User: How does a small helical binder grip a site where greasy helices lie beside loops carrying polar and charged groups? The target is a Streptomyces flavodoxin, and the binder has 68 residues.

Target: MPPSTRENGAAVLVAYASEHGSTREIAARIAGRLTRAGHRADARPVDGAVDPDPGRYDAVVVGSAVHNQQWMPEASGYVRRHRAELGNRPVWLFSVGMSAALGRPLRSLASHHEPKNMPALRDEIHPVGTCLFSGAVRRGDLPPAGHAAFKAMGGHYGDYRDWDRIEAWADEIAHRLPEAQAA

Starting binder: MARRPSLREVLHAFYYYFGPSDPEDLRRLAALFTRDERELDELDEELERDPDLKAAFERWLERRERRR

Predicted complex (target, then binder):
């Protein structure tokens, strides 16, 4: 027998910064998985004109593409602007990198590094957990210099997202969110 | 006639999108552009002077270009 309230899941914001769309799609999949688990989840960009308000949610997931070994400034800035609200509720962070698309010599070396600014983010808001995912690299995502670099390093365009791992991570989040949020 | 990006532009883009995080990764990257061990040793010298990976690589490229 389920509890007396069928729609009494947690409200979850999945905030994201994305340059090429693969991070947005990961955020949408996480939100969809949380919704199937009985929570109410919204995926919202933080690189638009208006910040989503974390104060309207019981929990927050923040994700960013990684460029120059860091989160996008839009995502880092969002965390800093809202650190009081984010620090008062459960937060998860995810990063999306492109190293899986590179040729063998470089791919195995690059896949294990967290973004350089991740320790500062942890100190500001003390997230419950963090994760690093592979993204997609599509034709047209890269300007000419980026394409040349990519091919020189043995890159192969493609979708390297591990959707099973992404959904498992969303399930872990869902399990940590009580139906009757204590706080 | 489309303009090809310069080697500098290519390396800046590589750092932006895919860049390595330590000197050994950088040396392995450089090894894709040269087989000359003396040139690779010069990269190590630049990294010893200034451990900023991007700046060291740029100085290394300037040394290479002056030879060519």
């Amino acid at each position: 027998m389920p509890p007396s309230t069928r729609e009494n899941g947690a409200a979850v914001l999945v905030a994201y910064a994305s340059e090429h769309g693969s991070t947005r799609e990961i955020a949408a999949r996480i939100a969809g998985r949380l919704t199937r688990a009985g929570h109410r989840a919204d995926a919202r960009p933080v690189d638009g004109a208006v910040d989503p308000d974390p104060g309207r949610y019981d929990a927050v997931v923040v994700g960013s593409a990684v460029h120059n070994q860091q989160w996008m400034p839009e995502a880092s800035g969002y965390v800093r602007r809202h650190r009081a609200e984010l620090g008062n509720r459960p937060v998860w962070l995810f990063s999306v990198g492109m190293s899986a698309a590179l040729g063998r010599p470089l791919r195995s070396l690059a896949s294990h590094h967290e973004p350089k600014n991740m320790p500062a983010l942890r100190d500001e808001i003390h997230p419950v957990g963090t994760c690093l995912f592979s993204g997609a690299v599509r034709r047209g995502d890269l300007p000419p210099a980026g394409h040349a670099a990519f091919k020189a390093m043995g890159g192969h365009y493609g979708d390297y997202r591990d959707w099973d791992r992404i959904e498992a991570w969303a399930d872990e989040i869902a399990h940590r969110l009580p139906e009757a949020q204590a706080a | 006639m489309a303009r090809r990006p310069s080697l500098r532009e290519v390396l800046h883009a590589f750092y932006y999108y895919f860049g390595p995080s330590d000197p050994e990764d950088l040396r392995r990257l450089a090894a894709l552009f040269t087989r000359d061990e003396r040139e690779l040793d010069e990269l190590d010298e630049e990294l010893e002077r200034d451990p900023d990976l991007k700046a060291a690589f740029e100085r290394w490229l300037e040394r290479r270009e002056r030879r060519r």

Advisor: It has to cover nonpolar surface without crowding it, while leaving buried polar groups with partners. All structures and binding outcomes here are computed, not measured. Each variant is compared with the reference, the best design so far, and mutations are always in the binder.

User: What happens with tyrosine 16 to tryptophan and arginine 28 to tyrosine?

Advisor: Predicted binding is reduced. In the reference, Tyr16 on the first helix rests against target His67 and forms a backbone hydrogen bond with target Asn68, while Arg28 on the second helix meets target Leu109. The variant has no reliable placement on the target. Either new ring might fit poorly.

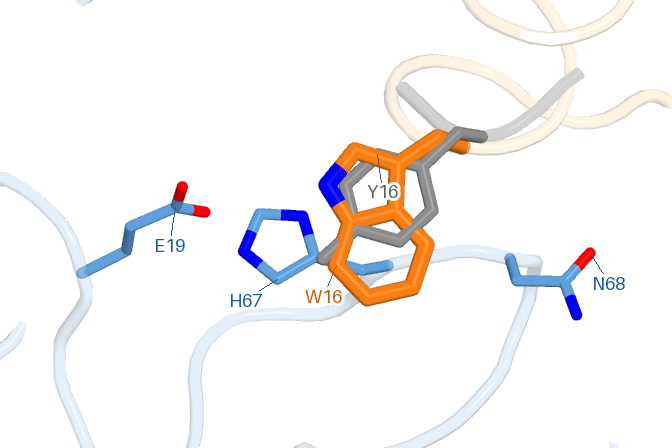
Tyrosine 16 to tryptophan near target Glu19, His67 and Asn68, with the old side chain gray, the new one orange and target residues blue. Each close-up shows one of several predicted models, with close polar atoms joined by dashes; the discussion ignores those that don't recur across predictions.

User: And aspartate 22 to glutamate with phenylalanine 33 to methionine?

Advisor: The pair is predicted to destabilize the complex. Neither Asp22, in a loop, nor Phe33, on the second helix, touches the target consistently in the reference, so contacts do not explain why the variant's docking becomes uncertain.

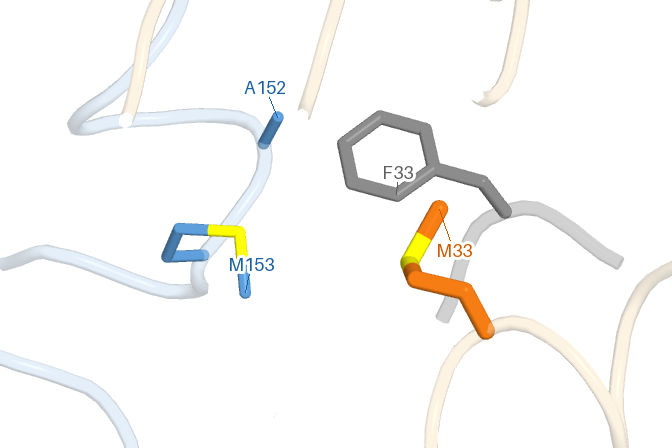
Phenylalanine 33 to methionine, with target Ala152 and Met153.

User: What about arginine 28 to asparagine, leucine 29 to alanine and leucine 32 to isoleucine?

Advisor: Together they are predicted to be damaging. Along the second helix, Arg28 lies against target Leu109, Leu29 covers target Met153, and Leu32 grazes target Leu106. No dependable binding mode survives. Shortening two of these side chains may leave too little reach across the greasy surface.

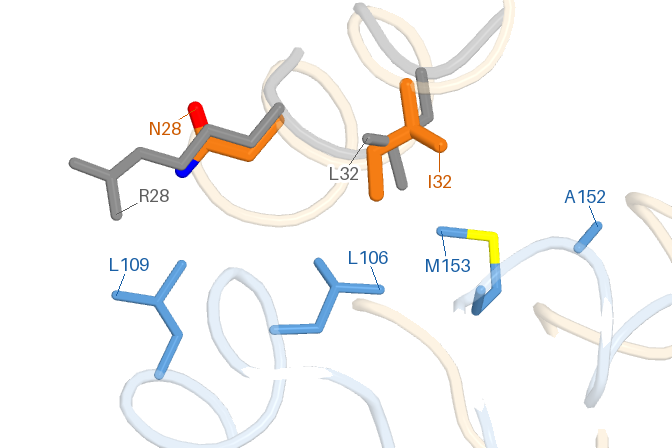
Leucine 32 to isoleucine and arginine 28 to asparagine, with target Leu106, Leu109, Ala152 and Met153.

User: How does proline 20 to glutamate fare with phenylalanine 33 to leucine?

Advisor: Predicted binding is reduced, and the binder's position becomes unclear. Pro20, in the loop after the first helix, only brushes target Gln69, and Phe33 has no lasting partner there. Such sparse contacts offer no explanation.

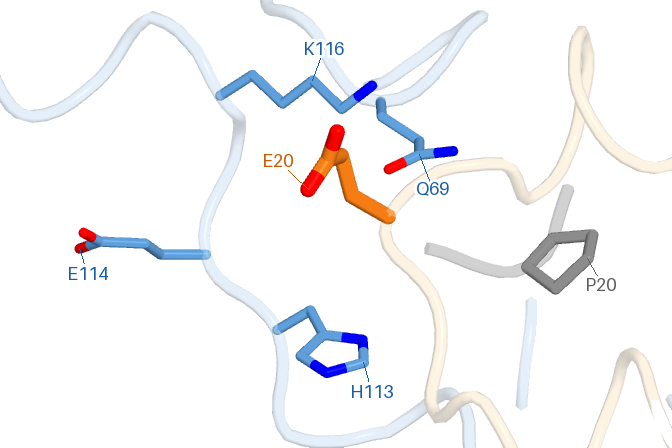
Proline 20 to glutamate, with target Gln69, His113, Glu114 and Lys116.

User: Suppose we take phenylalanine 18 to tyrosine and aspartate 25 to glutamate?

Advisor: This variant is predicted to destabilize the complex. Phe18, on the first helix, nestles among target Met98, Leu102 and Phe150, and Asp25, on the second, leans on target Leu109. Neither replacement can be placed with confidence. A hydroxyl could be costly in Phe18's oily surroundings, although the longer acid may also matter.

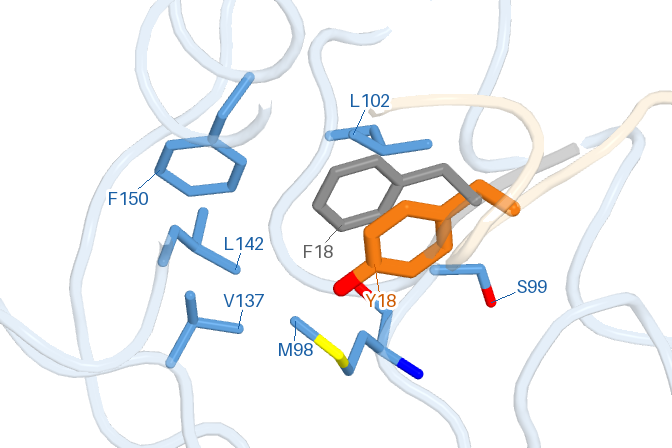
Phenylalanine 18 to tyrosine, with target residues including Met98, Leu102 and Phe150.

User: What do serine 21 to tyrosine and threonine 34 to valine do?

Advisor: They are predicted to be damaging. Both sit in loops, where Ser21 skims target Gln69 and Thr34 makes no regular contact. The variant finds no settled orientation, for reasons these contacts do not reveal.

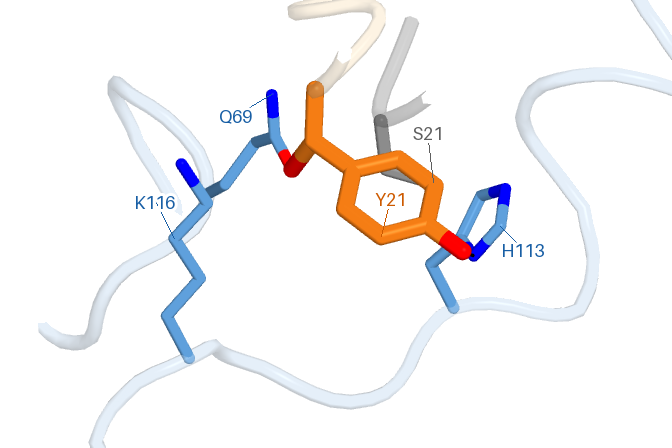
Serine 21 to tyrosine, with target Gln69, His113 and Lys116.

User: And proline 5 to lysine, glutamate 9 to proline and phenylalanine 14 to leucine?

Advisor: With all three, predicted binding is reduced. Pro5, in the opening loop, rests on target Ala145, which Glu9 just reaches, and Phe14 lies on target Met153. The variant's interface is unresolved. Proline lacks a backbone hydrogen-bond donor and might disturb the first helix at position 9, but no mutation is isolated.

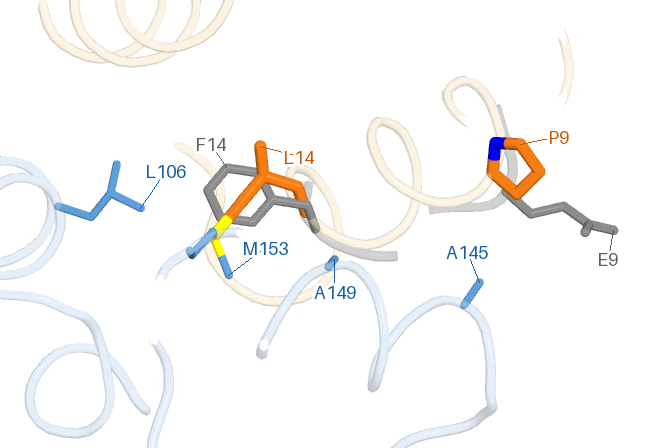
Phenylalanine 14 to leucine and glutamate 9 to proline, with target Leu106, Ala145, Ala149 and Met153.

User: What of valine 10 to tyrosine with aspartate 25 to alanine?

Advisor: The combination is predicted to destabilize the complex. Val10, on the first helix, fits against target Ala148 and Ala149, and Asp25 adjoins target Leu109. No convincing arrangement emerges afterward. Alanines let a helix approach closely, so tyrosine may simply be too big here.

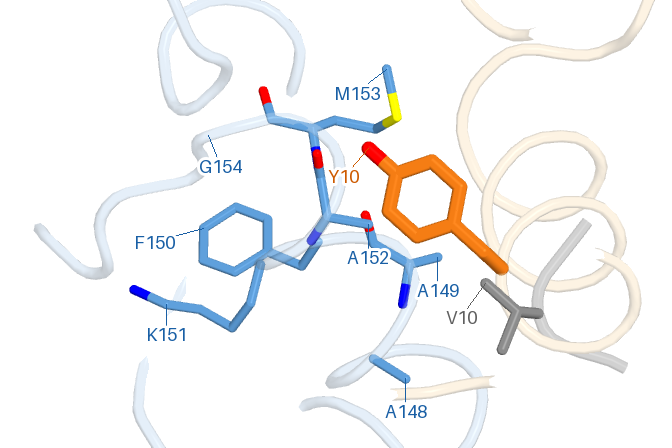
Valine 10 to tyrosine, with target residues including Ala148, Ala149 and Met153.

User: How about tyrosine 17 to serine, phenylalanine 18 to isoleucine and aspartate 25 to isoleucine?

Advisor: The set is predicted to be damaging. Tyr17, on the first helix, spans target His67, Met98, Leu142, Pro143 and Gly146. Phe18 occupies the neighboring greasy pocket, and Asp25 meets target Leu109. The variant docks unreliably, plausibly because two well-surrounded rings disappear at once.

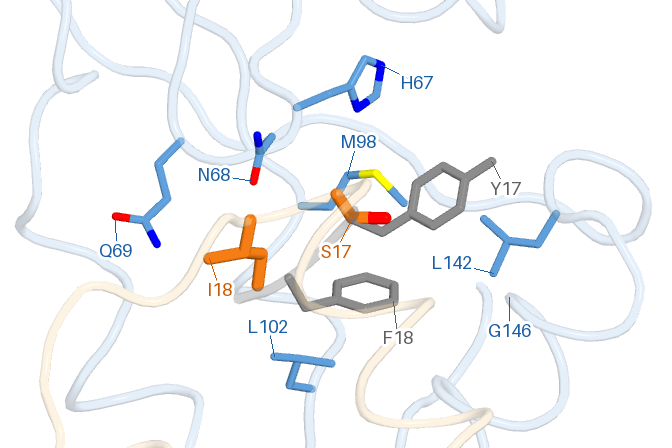
Tyrosine 17 to serine and phenylalanine 18 to isoleucine, with target residues including His67, Met98, Leu102 and Leu142.

User: What happens with proline 20 to leucine, glutamate 24 to leucine and aspartate 25 to alanine?

Advisor: Predicted binding is improved, and this variant becomes the reference. Leu20 trades a faint touch on target Gln69 for packing against target Ala110. On the second helix, Leu24 reaches target Pro105, where glutamate had no steady partner. Ala25 moves from target Leu109 to Leu106 and Met153. Removing two charges beside a nonpolar patch probably makes it easier to bury, though the credit belongs to the trio.

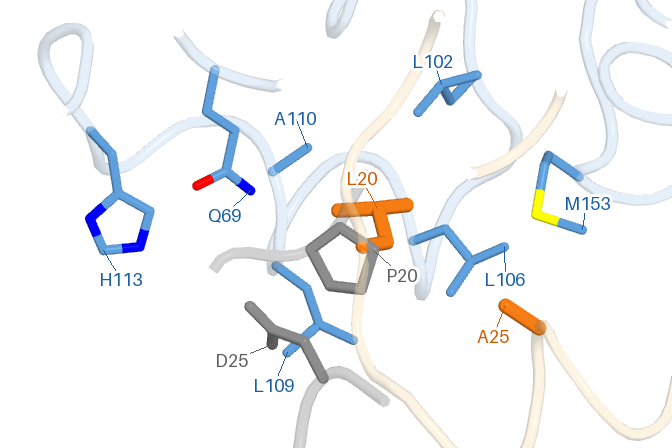
Proline 20 to leucine and aspartate 25 to alanine, with target residues including Leu106, Leu109, Ala110 and Met153.

User: And valine 10 to alanine with serine 21 to threonine?

Advisor: These are predicted to destabilize the complex. Val10 now packs against target Ala145, Ala148 and Ala149, whereas alanine only grazes the first and last. Binder Phe14 gains contact with target Ala149, and position 21 has no consistent partner either way. Thinner packing could contribute, but threonine could too.

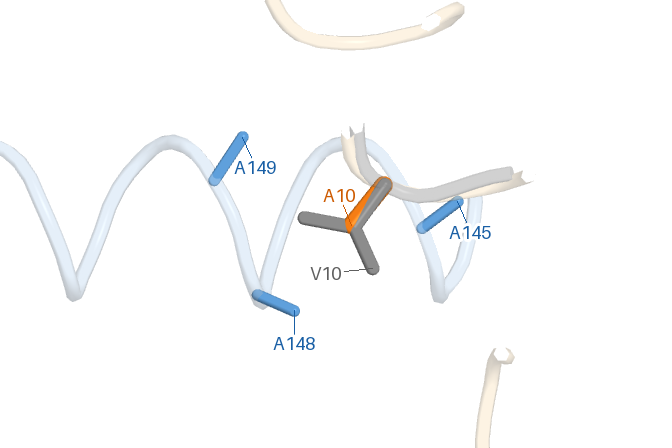
Valine 10 to alanine, with target Ala145, Ala148 and Ala149.

User: What about valine 10 to alanine with phenylalanine 14 to leucine?

Advisor: Predicted binding is greatly improved, making this the reference. Ala10 lightly touches the three target alanines that valine pressed against. Leu14, one turn along, keeps target Met153 and adds Ala149. Binder Tyr17 gains a hydrogen bond to target Glu19 and takes over Tyr16's backbone bond with target Asn68, while binder Leu24 adds target Leu106.

Two smaller side chains may let the helix seat better. Each mutation has also appeared in a less favorable variant, so their value may depend on their company.

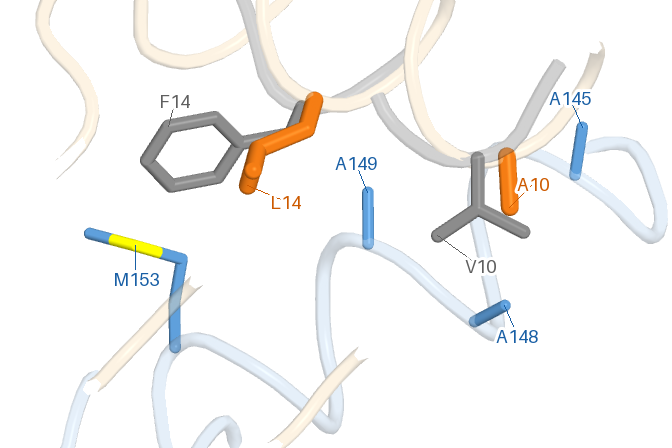
Phenylalanine 14 to leucine and valine 10 to alanine, with target Ala145, Ala148, Ala149 and Met153.

User: How do arginine 3 to leucine and alanine 10 to leucine fare?

Advisor: They are predicted to be severely damaging. Arg3, in the opening loop, only skims target Pro144, and Ala10 sits lightly over the target's alanines. The variant loses any well-defined placement. As with tyrosine, bulk at position 10 may hold the helices apart, although the arginine's loss is not tested separately.

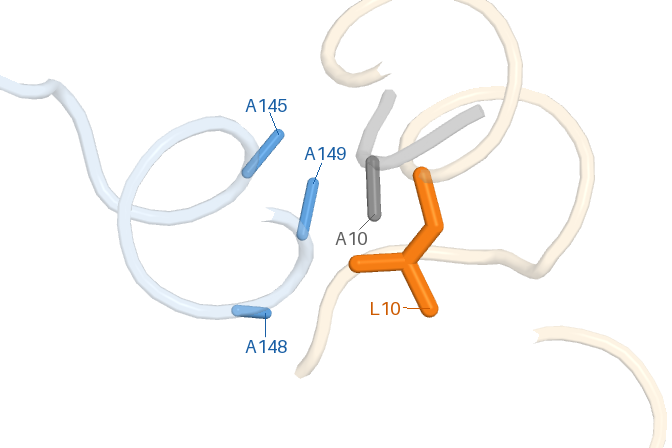
Alanine 10 to leucine, with target Ala145, Ala148 and Ala149.

User: And tyrosine 15 to valine with aspartate 41 to alanine?

Advisor: This pair is predicted to be advantageous and is carried forward in the reference. Position 15, on the first helix, only brushes target Asn68 before and after. Position 41, on the third, has no stable target contact in either form. The contacts leave the gain unexplained.

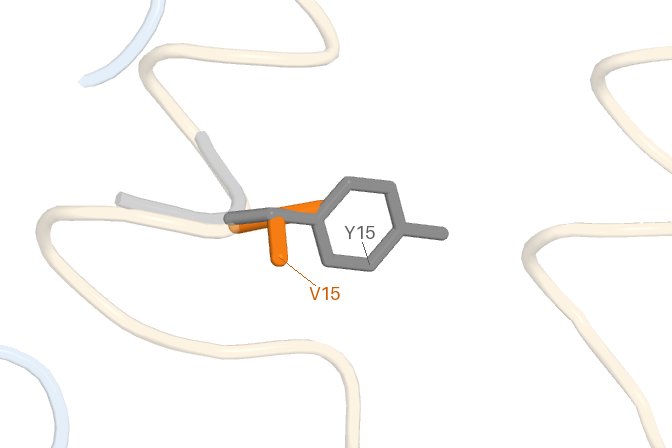
Tyrosine 15 to valine, with no target residue near enough to draw.

User: What follows from tyrosine 16 to phenylalanine and leucine 32 to methionine?

Advisor: Predicted binding is sharply reduced. Tyr16 now hydrogen-bonds to target Glu19 and His67. Phenylalanine still packs on His67 and makes a backbone bond with target Asn68, but loses both earlier bonds. Met32 keeps leucine's contact with target Ala148 and adds Lys151 and Ala152, while binder Leu24 leaves target Pro105. The missing hydroxyl is a likely cause, though methionine may share responsibility.

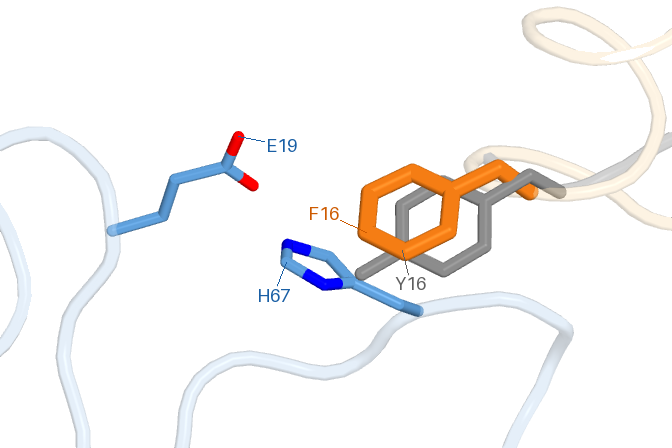
Tyrosine 16 to phenylalanine, with target Glu19 and His67.

User: What about tyrosine 17 to arginine, serine 21 to threonine and leucine 29 to glycine?

Advisor: They are predicted to destabilize the complex greatly. Tyr17 combines hydrogen bonds to target Glu19 and Asn68 with packing that includes His67, Met98 and Leu142. Ser21 grazes target Leu109, and Leu29 now covers target Ala148 and Ala152. No trustworthy docking remains. Arginine probably cannot replace the ring's fit, and glycine both removes a side chain and tends to loosen helices.

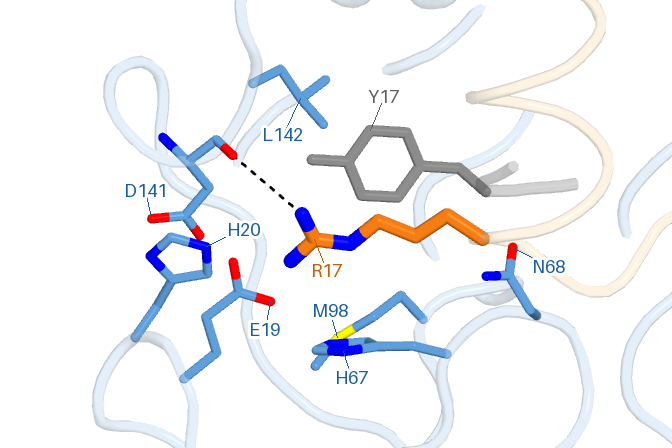
Tyrosine 17 to arginine, with target residues including Glu19, His67, Asn68, Met98 and Leu142.

User: And arginine 3 to phenylalanine with phenylalanine 18 to histidine?

Advisor: Predicted binding is much reduced. Arg3 scarcely reaches target Pro144, but Phe18 is surrounded by target Met98, Leu102, Ala149, Phe150 and Met153. The variant cannot be positioned reliably. Histidine's polar ring seems ill suited to that pocket, though every replacement of Phe18 comes with other mutations.

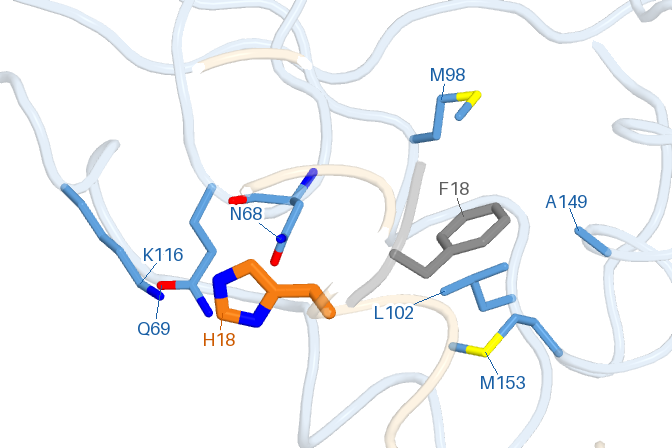
Phenylalanine 18 to histidine, with target residues including Met98, Leu102, Ala149 and Met153.

User: Which design is best overall, and what does this target want?

Advisor: The best carries Ala10, Leu14, Val15, Leu20, Leu24, Ala25 and Ala41. Its predicted binding is greatly improved over the start, with a confidently modelled interface.

Final binder: MARRPSLREALHALVYYFGLSDPLALRRLAALFTRDERELAELDEELERDPDLKAAFERWLERRERRR

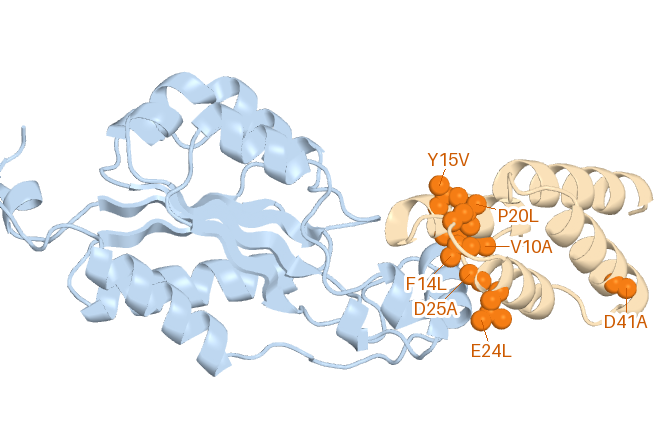
The whole final complex, with the target pale blue, the binder pale orange and side chains that differ from the start as orange spheres.

The predictions favor a first helix that serves both kinds of target surface. Facing the polar loops, Tyr16 and Tyr17 combine ring packing with hydrogen bonds, both to target Glu19, and respectively to His67 and the Asn68 backbone. Phe18 supplies a nonpolar ring for the pocket around target Met98, Leu102 and Phe150. Against the target's alanine-rich helix, small Ala10 paired with Leu14 is favored, with binder Pro5 and Ala13 resting on target Ala145.

The second helix contributes mostly greasy side chains. Leu24 covers target Pro105 and Leu106, while Leu29, Leu32 and Phe33 gather on target Ala148. Charged residues still participate: binder Asp22 lies against target Leu106 and Leu109, and binder Arg28 against target Ala152.

Since mutations always come in groups, the cautions are inferences. The predictions favor avoiding bulk at binder position 10, polar rings at 18, loss of tyrosine at 16 or 17, shortening of Leu29, and a pair of acids at 24 and 25.